Designing a minibinder against a pyridoxamine 5'-phosphate oxidase domain protein

A surface that mixes greasy side chains with polar and charged ones poses a chemical problem: a binder has to cover the first kind while making up for any water it strips from the second. The site here, on a pyridoxamine 5'-phosphate oxidase N-terminal domain-containing protein from Alcaligenaceae, was such a surface. All structures and outcomes below were computed predictions, untested in the laboratory.

Target sequence: MDLKDIHQQALAFPHQFSSLILATSSLNNIPLSSYACYVYDDHKYYLYLSGLAAHEKNLIENPVASLMFIENEENARQIFARQRLTIQCKVSLIPRDNAVFTQILDKFSDKYGHFIKAIRSLTDFQLFELTPESANYVSGFAKAYDLSGPNLSHIEHKTVK

Starting minibinder, 70 residues: GRRRRRRFLRQVDEIAETLAADEEADDEITRAAKIYISNPKGSPAARRARRKLMAFFADMMNVPAKIPNE

This is the structural model for those sequences.
């Protein structure tokens, strides 16, 4: 399997998941692991988060995040080499009066159903746009790859270089 | 604290009103919202429904569940 095939596999891997694992950090370097529902659109990830949630506070104060998609342990052929994608992102806030807000919340409704209608008008919920800057993909044992560049368009085998 | 808990509880009430007004949806959480809205405040049915809504929305919003049980 060549790098083109691995690249397509890595970029498609998130489609298997309805939610993602999220790592955020306070300005005092206190890390937080959490999860969130998301929408993927035009090479970016979108999160719609409550102002009551600690990960939302972290993203407001410290607009960086790491995302992870990882196969369930039950499905792992090798527990030390679970298939996974980790993505480093910069974070931006999308205001409610931006056309992107409406477009993305419509996609949230299509993906997750009418619950989005119930939270969509709550003004302390914020829409975050996460722009990938780099990623690491593991497809199996000793098969690790680094993705980089605009829209994660570059891929290289990690262990060879 | 108390201010954060009150804000959460108001949001649960607002969400429940919106869900209960949906005449077509019939999922478990929408049904709980309808029970909560349509029963006397403090009744056993309303309290059970509210607890289910609070648990669901605290989990969905990733909010710490520091809610007294009494």
């Amino acid at each position: 399997m060549d790098l083109k095939d691995i690249h397509q596999q890595a970029l498609a891997f998130p489609h298997q998941f309805s939610s993602l694992i999220l790592a955020t950090s306070s300005l005092n370097n206190i890390p937080l692991s959490s999860y969130a529902c998301y929408v993927y659109d035009d090479h970016k990830y979108y999160l719609y988060l409550s102002g009551l949630a600690a990960h939302e506070k972290n993203l407001i104060e410290n607009p960086v995040a790491s995302l992870m998609f990882i196969e369930n342990e039950e499905n792992a052929r090798q527990i030390f080499a679970r298939q996974r994608l980790t993505i480093q992102c910069k974070v931006s806030l999308i205001p409610r009066d931006n056309a992107v807000f409406t477009q993305i919340l419509d996609k949230f409704s299509d993906k997750y159903g009418h619950f989005i209608k119930a939270i969509r008008s709550l003004t302390d919920f914020q829409l975050f746009e996460l722009t990938p800057e780099s990623a690491n993909y593991v497809s199996g044992f000793a098969k690790a790859y680094d993705l980089s560049g605009p829209n994660l368009s570059h891929i290289e085998h990690k262990t060879v270089k | 604290g108390r201010r954060r808990r009150r804000r959460f509880l108001r949001q649960v009430d607002e969400i429940a009103e919106t869900l209960a007004a949906d005449e077509e949806a019939d999922d478990e959480i929408t049904r709980a919202a309808k029970i909560y809205i349509s029963n006397p405040k403090g009744s056993p049915a309303a309290r059970r429904a509210r607890r289910k809504l609070m648990a669901f929305f605290a989990d969905m919003m990733n909010v710490p569940a520091k809610i007294p049980n009494e």

The binder's first helix lay across target L52, A118, I119 and L122 and made polar contacts with D124. The following loop and second helix met target H114 and F115, while the third helix and the loop after it reached F115, S50, F125, H55 and L52. Each mutant was made from, and compared with, the current lead, meaning the best design up to that point.

The first mutant carried F8L, I15L and D22N, which together were expected to hurt. In the binder's first helix, F8 had rested on target L52, and I15 on A118, I119 and L122, while loop residue D22 only grazed H114. The mutant could not be placed reliably on the target, so a poorer fit of the leucines remained a guess.

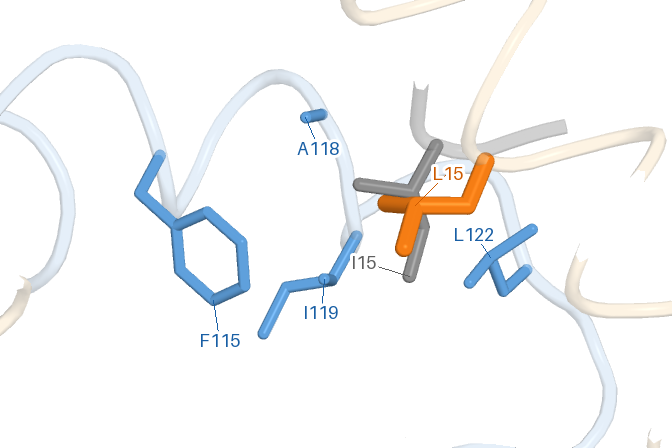
Binder I15L beside target F115, A118, I119 and L122, with the old side chain gray, the new one orange and target residues blue. Only one of the repeated predictions is pictured each time, with dashes for its possible hydrogen bonds; the text follows the consensus of the predictions, so the two can differ.

F8I, E14Y and N62A were also expected to hurt. The original side chains had touched target L52, L122 and H55, respectively. No dependable complex emerged, though alanine plainly lacked the amide suited to hydrogen bonding with H55, as N62 had done.

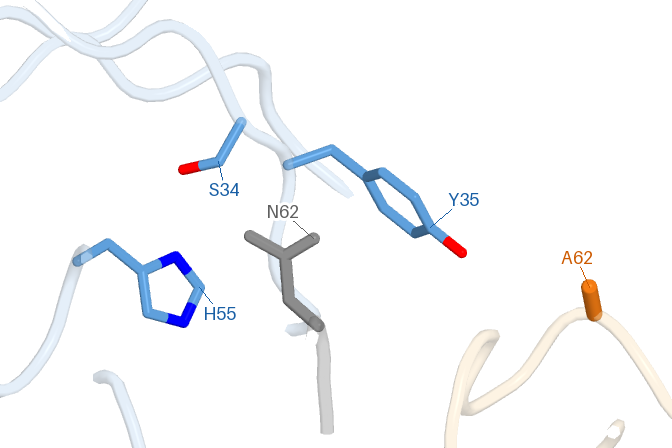
Binder N62A, overlaid on the earlier design's pose, near target S34, Y35 and H55.

Next came E14Q, D22M and N62Q, a set expected to help greatly. Q14 stayed against target L122 while shedding a negative charge. In the loops, M22 lay against target H114 and K117, and the longer amide of Q62 traded H55 for Y35, touching it and hydrogen bonding to its backbone. Binder D27 and F57 also gained contact with target F115, and M60 with I119, although I15 left A118. Broader packing probably contributed, but no single replacement could be credited. This mutant became the current lead.

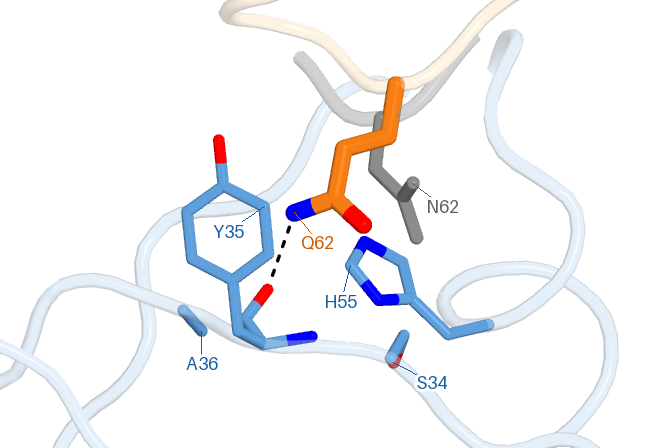
Binder N62Q with target S34, Y35, A36 and H55.

The combination of R7D, L19P and Q62M was expected to hurt badly. In the first helix, R7 had formed a salt bridge with target D124, and L19 had covered F115 and A118. The new arrangement was uncertain, but each replacement had a plausible cost: aspartate reversed a charge, proline could disrupt the helix, and methionine could not keep the side-chain hydrogen bond to target Y35.

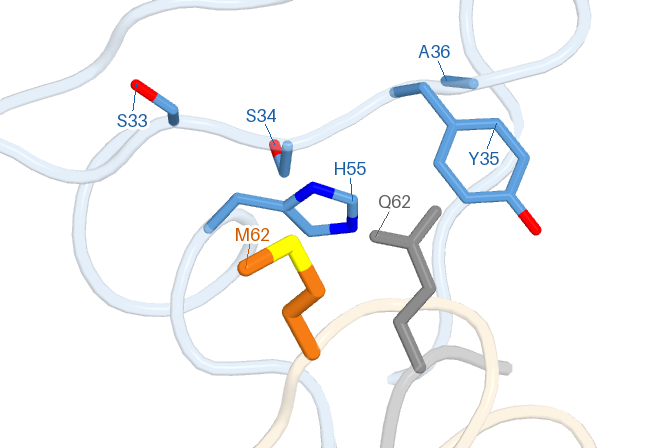
Binder Q62M near target S34, Y35 and H55.

F56V with V63W was expected to hurt. Binder F56, in the third helix, had leaned on target F115, whereas the smaller valine held no lasting contact. Loop residue W63 simply kept its predecessor's partner, target L52. Binder D27 and I29 also lost F115, while M60 moved there from I119, suggesting that the enclosure around the target's ring had loosened.

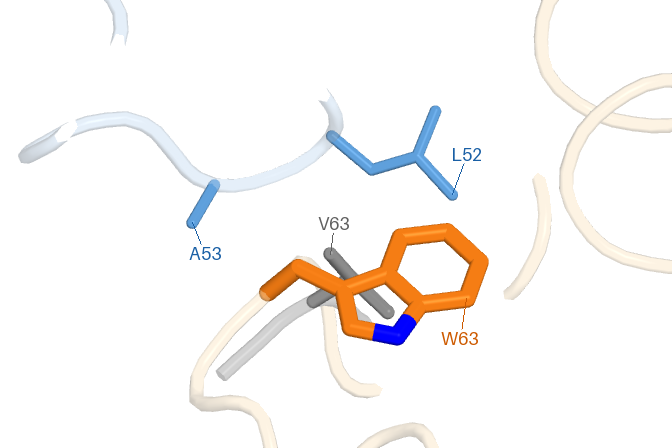
Binder V63W beside target L52 and A53.

Together, Q11N, D59L and M61R were expected to hurt severely. The shorter N11 still touched target L122 but lost the hydrogen bond to D124. In the third helix, L59 gave up a faint contact with target Y35, and R61 kept S50 and F125 while adding a salt bridge to D124. Binder R7 lost its own bridge to that aspartate, so one ion pair had merely replaced another. Binder I15 also came off target I119.

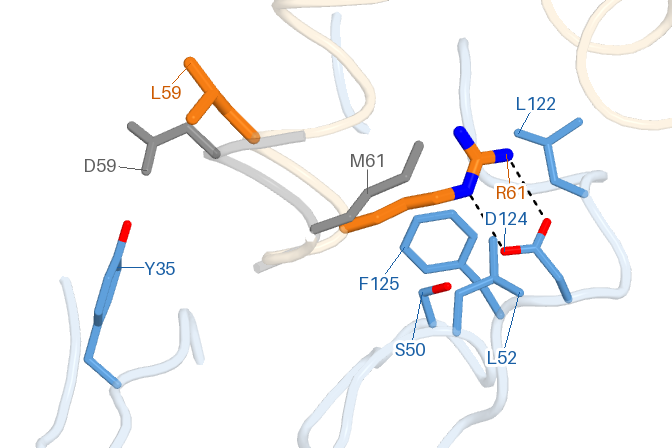
Binder M61R and D59L with target Y35, S50, D124 and F125.

Another mutant combined M22Y, A25V and T30V, and these were expected to hurt a great deal. Loop residues Y22 and V25 both stayed on target H114, with Y22 adding a hydrogen bond to its backbone. In the second helix, however, valine lacked the hydroxyl through which T30 had bonded to H114. That loss may have mattered, as may the departure of binder D27 and F57 from target F115.

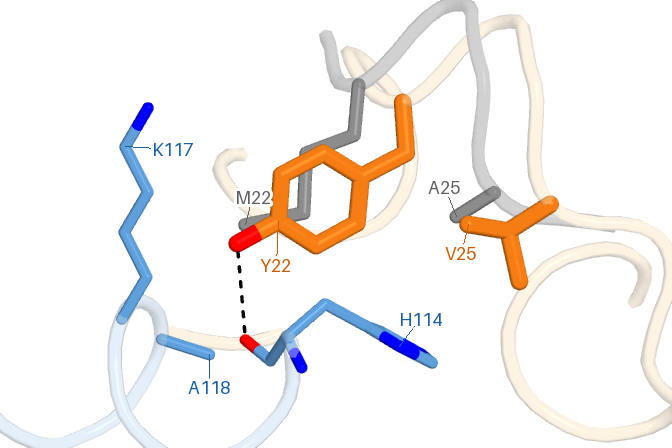
Binder M22Y and A25V near target H114, K117 and A118.

The replacements R4W, F8V and M61R were expected to hurt. W4 remained on target L52, but the small V8 scarcely reached it. Once again R61 paired with target D124 as binder R7 lost its bridge, and I15 slipped off target I119. The repeated pattern suggested that arginine at position 61 rearranged its neighbors, though it was never tried alone.

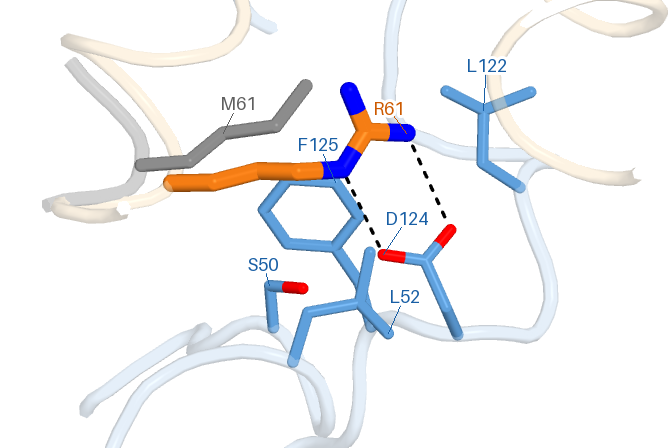
Binder M61R among target S50, L52, L122, D124 and F125.

Introducing D27L, F57Y and M61T was expected to hurt sharply. Binder D27 had hydrogen bonded to target H114, F57 had met F115, and M61 had reached S50 and F125. With no trustworthy placement, the candidate causes were chemical ones: a lost hydrogen bond acceptor, a hydroxyl added to a greasy contact, and a shortened side chain.

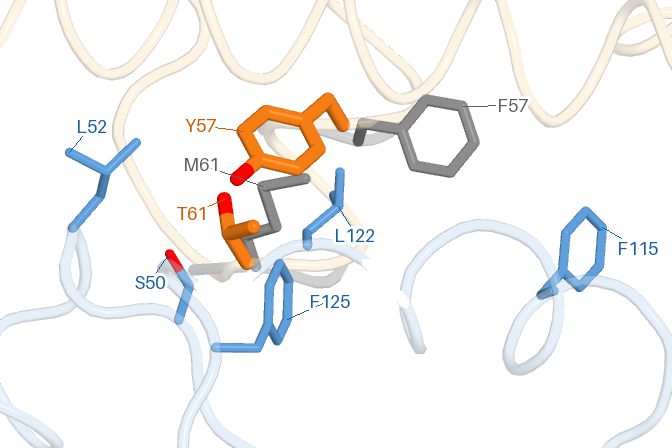
Binder M61T and F57Y with target S50, F115 and F125.

R4N paired with D27E was likewise expected to hurt considerably. N4 still touched target L52, and E27 still bonded to H114. Nearby, binder I29 lost target F115, and M60 shifted from I119 to F115. Glutamate's extra methylene might have displaced the loop, but these modest changes did not explain so large an effect.

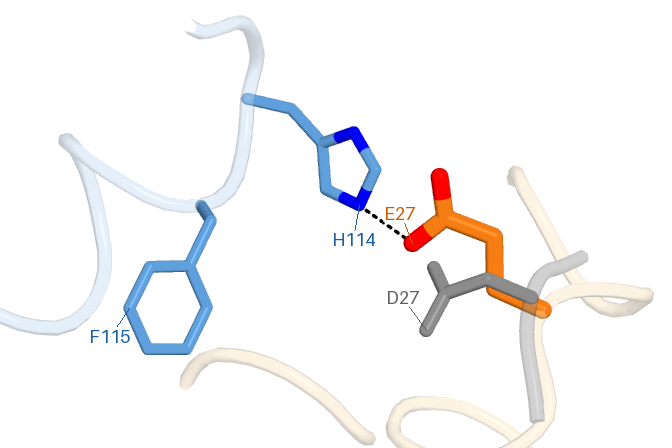
Binder D27E beside target H114 and F115.

Q11N, M22D and M60L came next and were expected to hurt. This time N11 preserved both the contact with target L122 and the hydrogen bond to D124. L60, in the third helix, met target F115 instead of I119. Returning position 22 to aspartate gave up the packing against target H114 and K117, a plausible cost despite some contacts gained along the first helix.

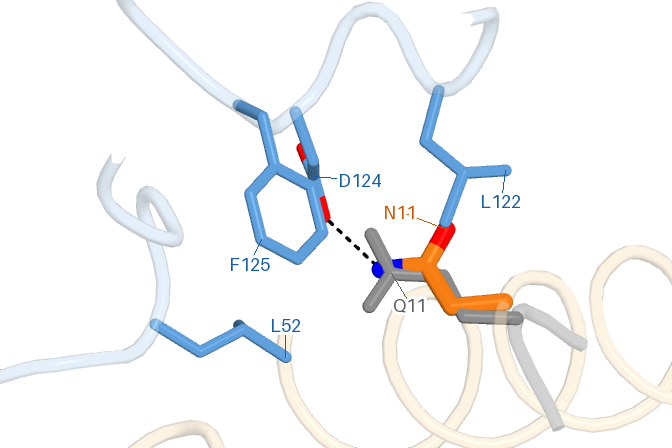
Binder Q11N near target L52, L122, D124 and F125.

The trio of Q11N, Q14E and D59P was expected to make little difference, and the current lead was kept. N11 and E14 retained their target partners, and P59 replaced a residue that had only brushed target Y35. Binder R7 lost its salt bridge, F8 its contact with target L52, and Q62 its hydrogen bond. New packing by binder I15, F57 and M61, on target A118, I119 and L52 respectively, may have compensated.

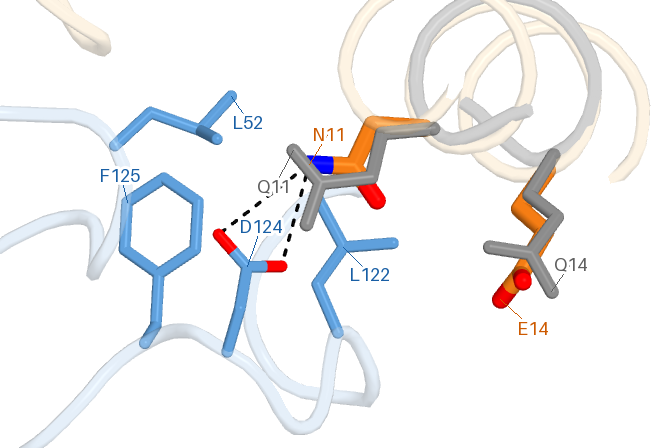
Binder Q11N and Q14E with target L52, L122, D124 and F125.

As a group, R7Y, I15D and A25S were expected to hurt heavily. The model gave no reliable arrangement to inspect. Tyrosine could not reproduce the salt bridge to target D124, and aspartate put a charge where I15 had nestled against target I119 and L122, probably a costly place to bury one. The part played by S25, at a position that had touched target H114, was unknown.

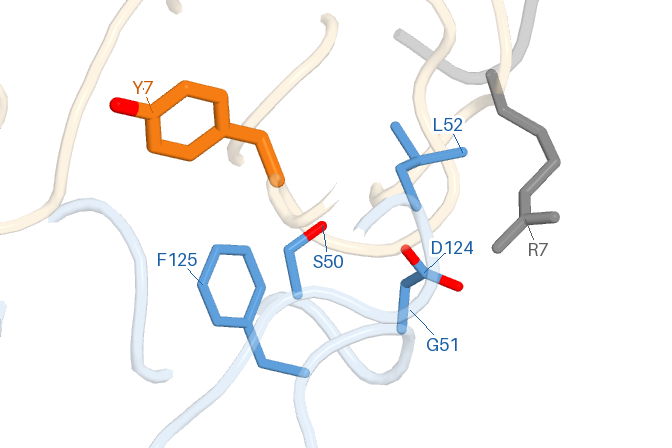
Binder R7Y, overlaid on the earlier design's pose, near target G51, L52 and D124.

Q11D and V12I, neighbors in the first helix, were expected to help. D11 stayed on target L122 but exchanged a hydrogen bond to D124 for a close approach of like charges, ordinarily a penalty. Position 12 had no persistent target contact before or after. Binder I15 regained target A118, and M60 moved from I119 to F115. Isoleucine may have adjusted the binder's own packing, but the contacts offered no clear explanation. Both replacements entered the current lead.

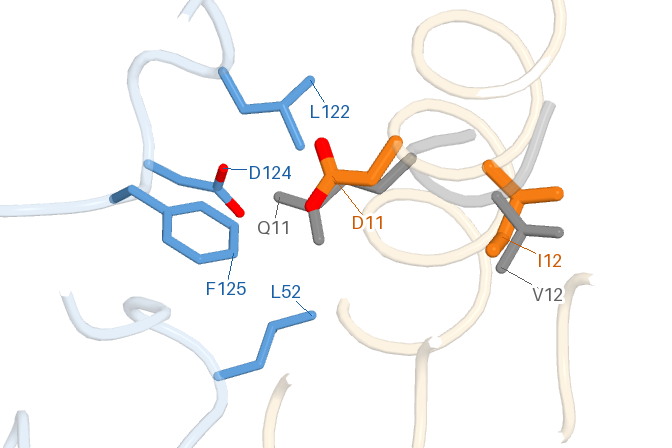
Binder Q11D and V12I with target L52, L122, D124 and F125.

Making D11N and F56Y was expected to hurt. N11 removed the like-charge pairing and restored the hydrogen bond to target D124, which showed that a tidier local contact did not guarantee a better design. Y56 remained on target F115, but binder L19 lost its hold there. The added hydroxyl may have disturbed that cluster, although the replacements could not be separated.

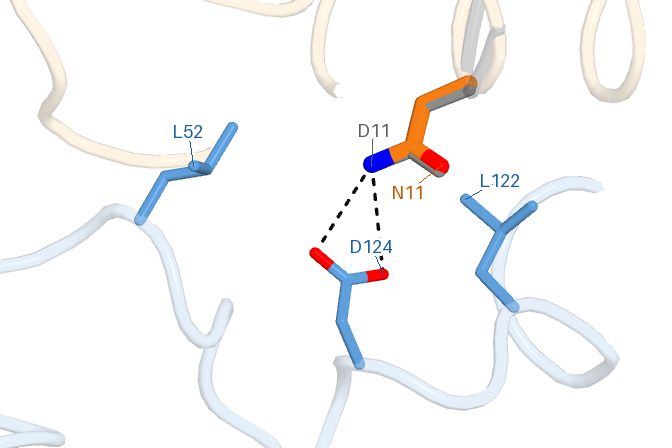
Binder D11N beside target L52, L122 and D124.

D11M alongside D27E was expected to hurt substantially. M11 lay against target L52 and D124 in place of L122. E27 bonded to the backbone of target H114, while binder A25 lost its contact and T30 its hydrogen bond with that histidine. Both mutants containing D27E thus fared very poorly, hinting that this loop suited the shorter acid.

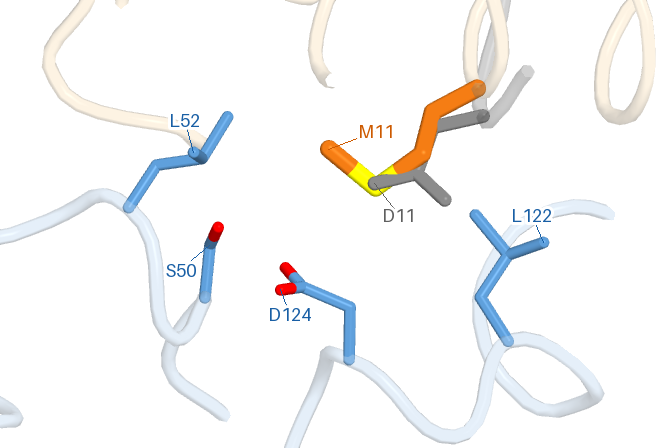
Binder D11M among target S50, L52, L122 and D124.

The set A25H, M54I and K66D was expected to help. H25 rested on target H114 as alanine had, perhaps offering more surface with its ring. Positions 54 and 66 made no sustained target contact in either form, and binder R4 lost a hydrogen bond to the backbone of target L52. The contacts left the gain largely unexplained, and effects on the binder's fold or overall charge were possible. This mutant took over as the current lead.

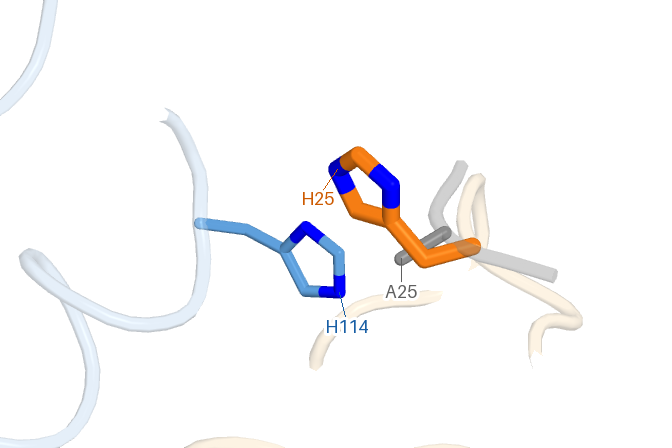
Binder A25H next to target H114.

G1P, A65D and I67V were expected to leave matters about the same, and they were not carried forward. All lay in loops near the binder's ends. Positions 1 and 65 still held no stable contact, and V67 skimmed target L52 just as I67 had.

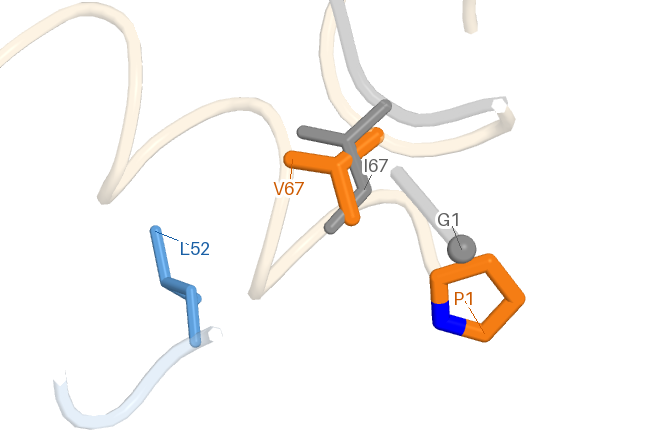
Binder I67V and G1P, shown with target L52.

The best design overall carried Q11D, V12I, E14Q, D22M, A25H, M54I, N62Q and K66D. Together these were expected to help greatly relative to the start, and its interface was predicted with confidence.

Final sequence: GRRRRRRFLRDIDQIAETLAAMEEHDDEITRAAKIYISNPKGSPAARRARRKLIAFFADMMQVPADIPNE

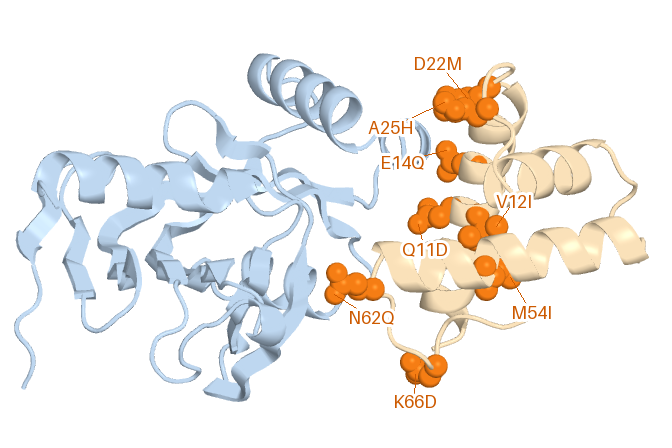
The whole final complex, with the target pale blue, the binder pale orange and side chains that differ from the start as orange spheres.

The predictions favored a binder that covered the target's hydrophobic patches broadly. Binder L19, I29, F56, F57 and M60 surrounded target F115 with aliphatic and aromatic side chains, and I15 spanned A118, I119 and L122. Binder R4, F8 and V63 covered target L52, while the flexible, uncharged M61 reached S50 and F125.

Around target H114, the favored arrangement had binder M22 and H25 for packing and the short, polar D27 and T30 for hydrogen bonds. Glutamine at binder position 62 reached the backbone of target Y35, and D11 and Q14 rested on L122. Neither a salt bridge nor a hydrogen bond to target D124 was needed in the best design.

The predictions disfavored mutants that shrank F8 or F56, put charge at binder positions 15 or 61, placed proline at 19, lengthened D27, or removed the polar groups at 27 or 30. Because every replacement came in company, these were inferences from combinations. Overall, the predictions favored preserving the packing around target F115 together with the hydrogen bonds to H114.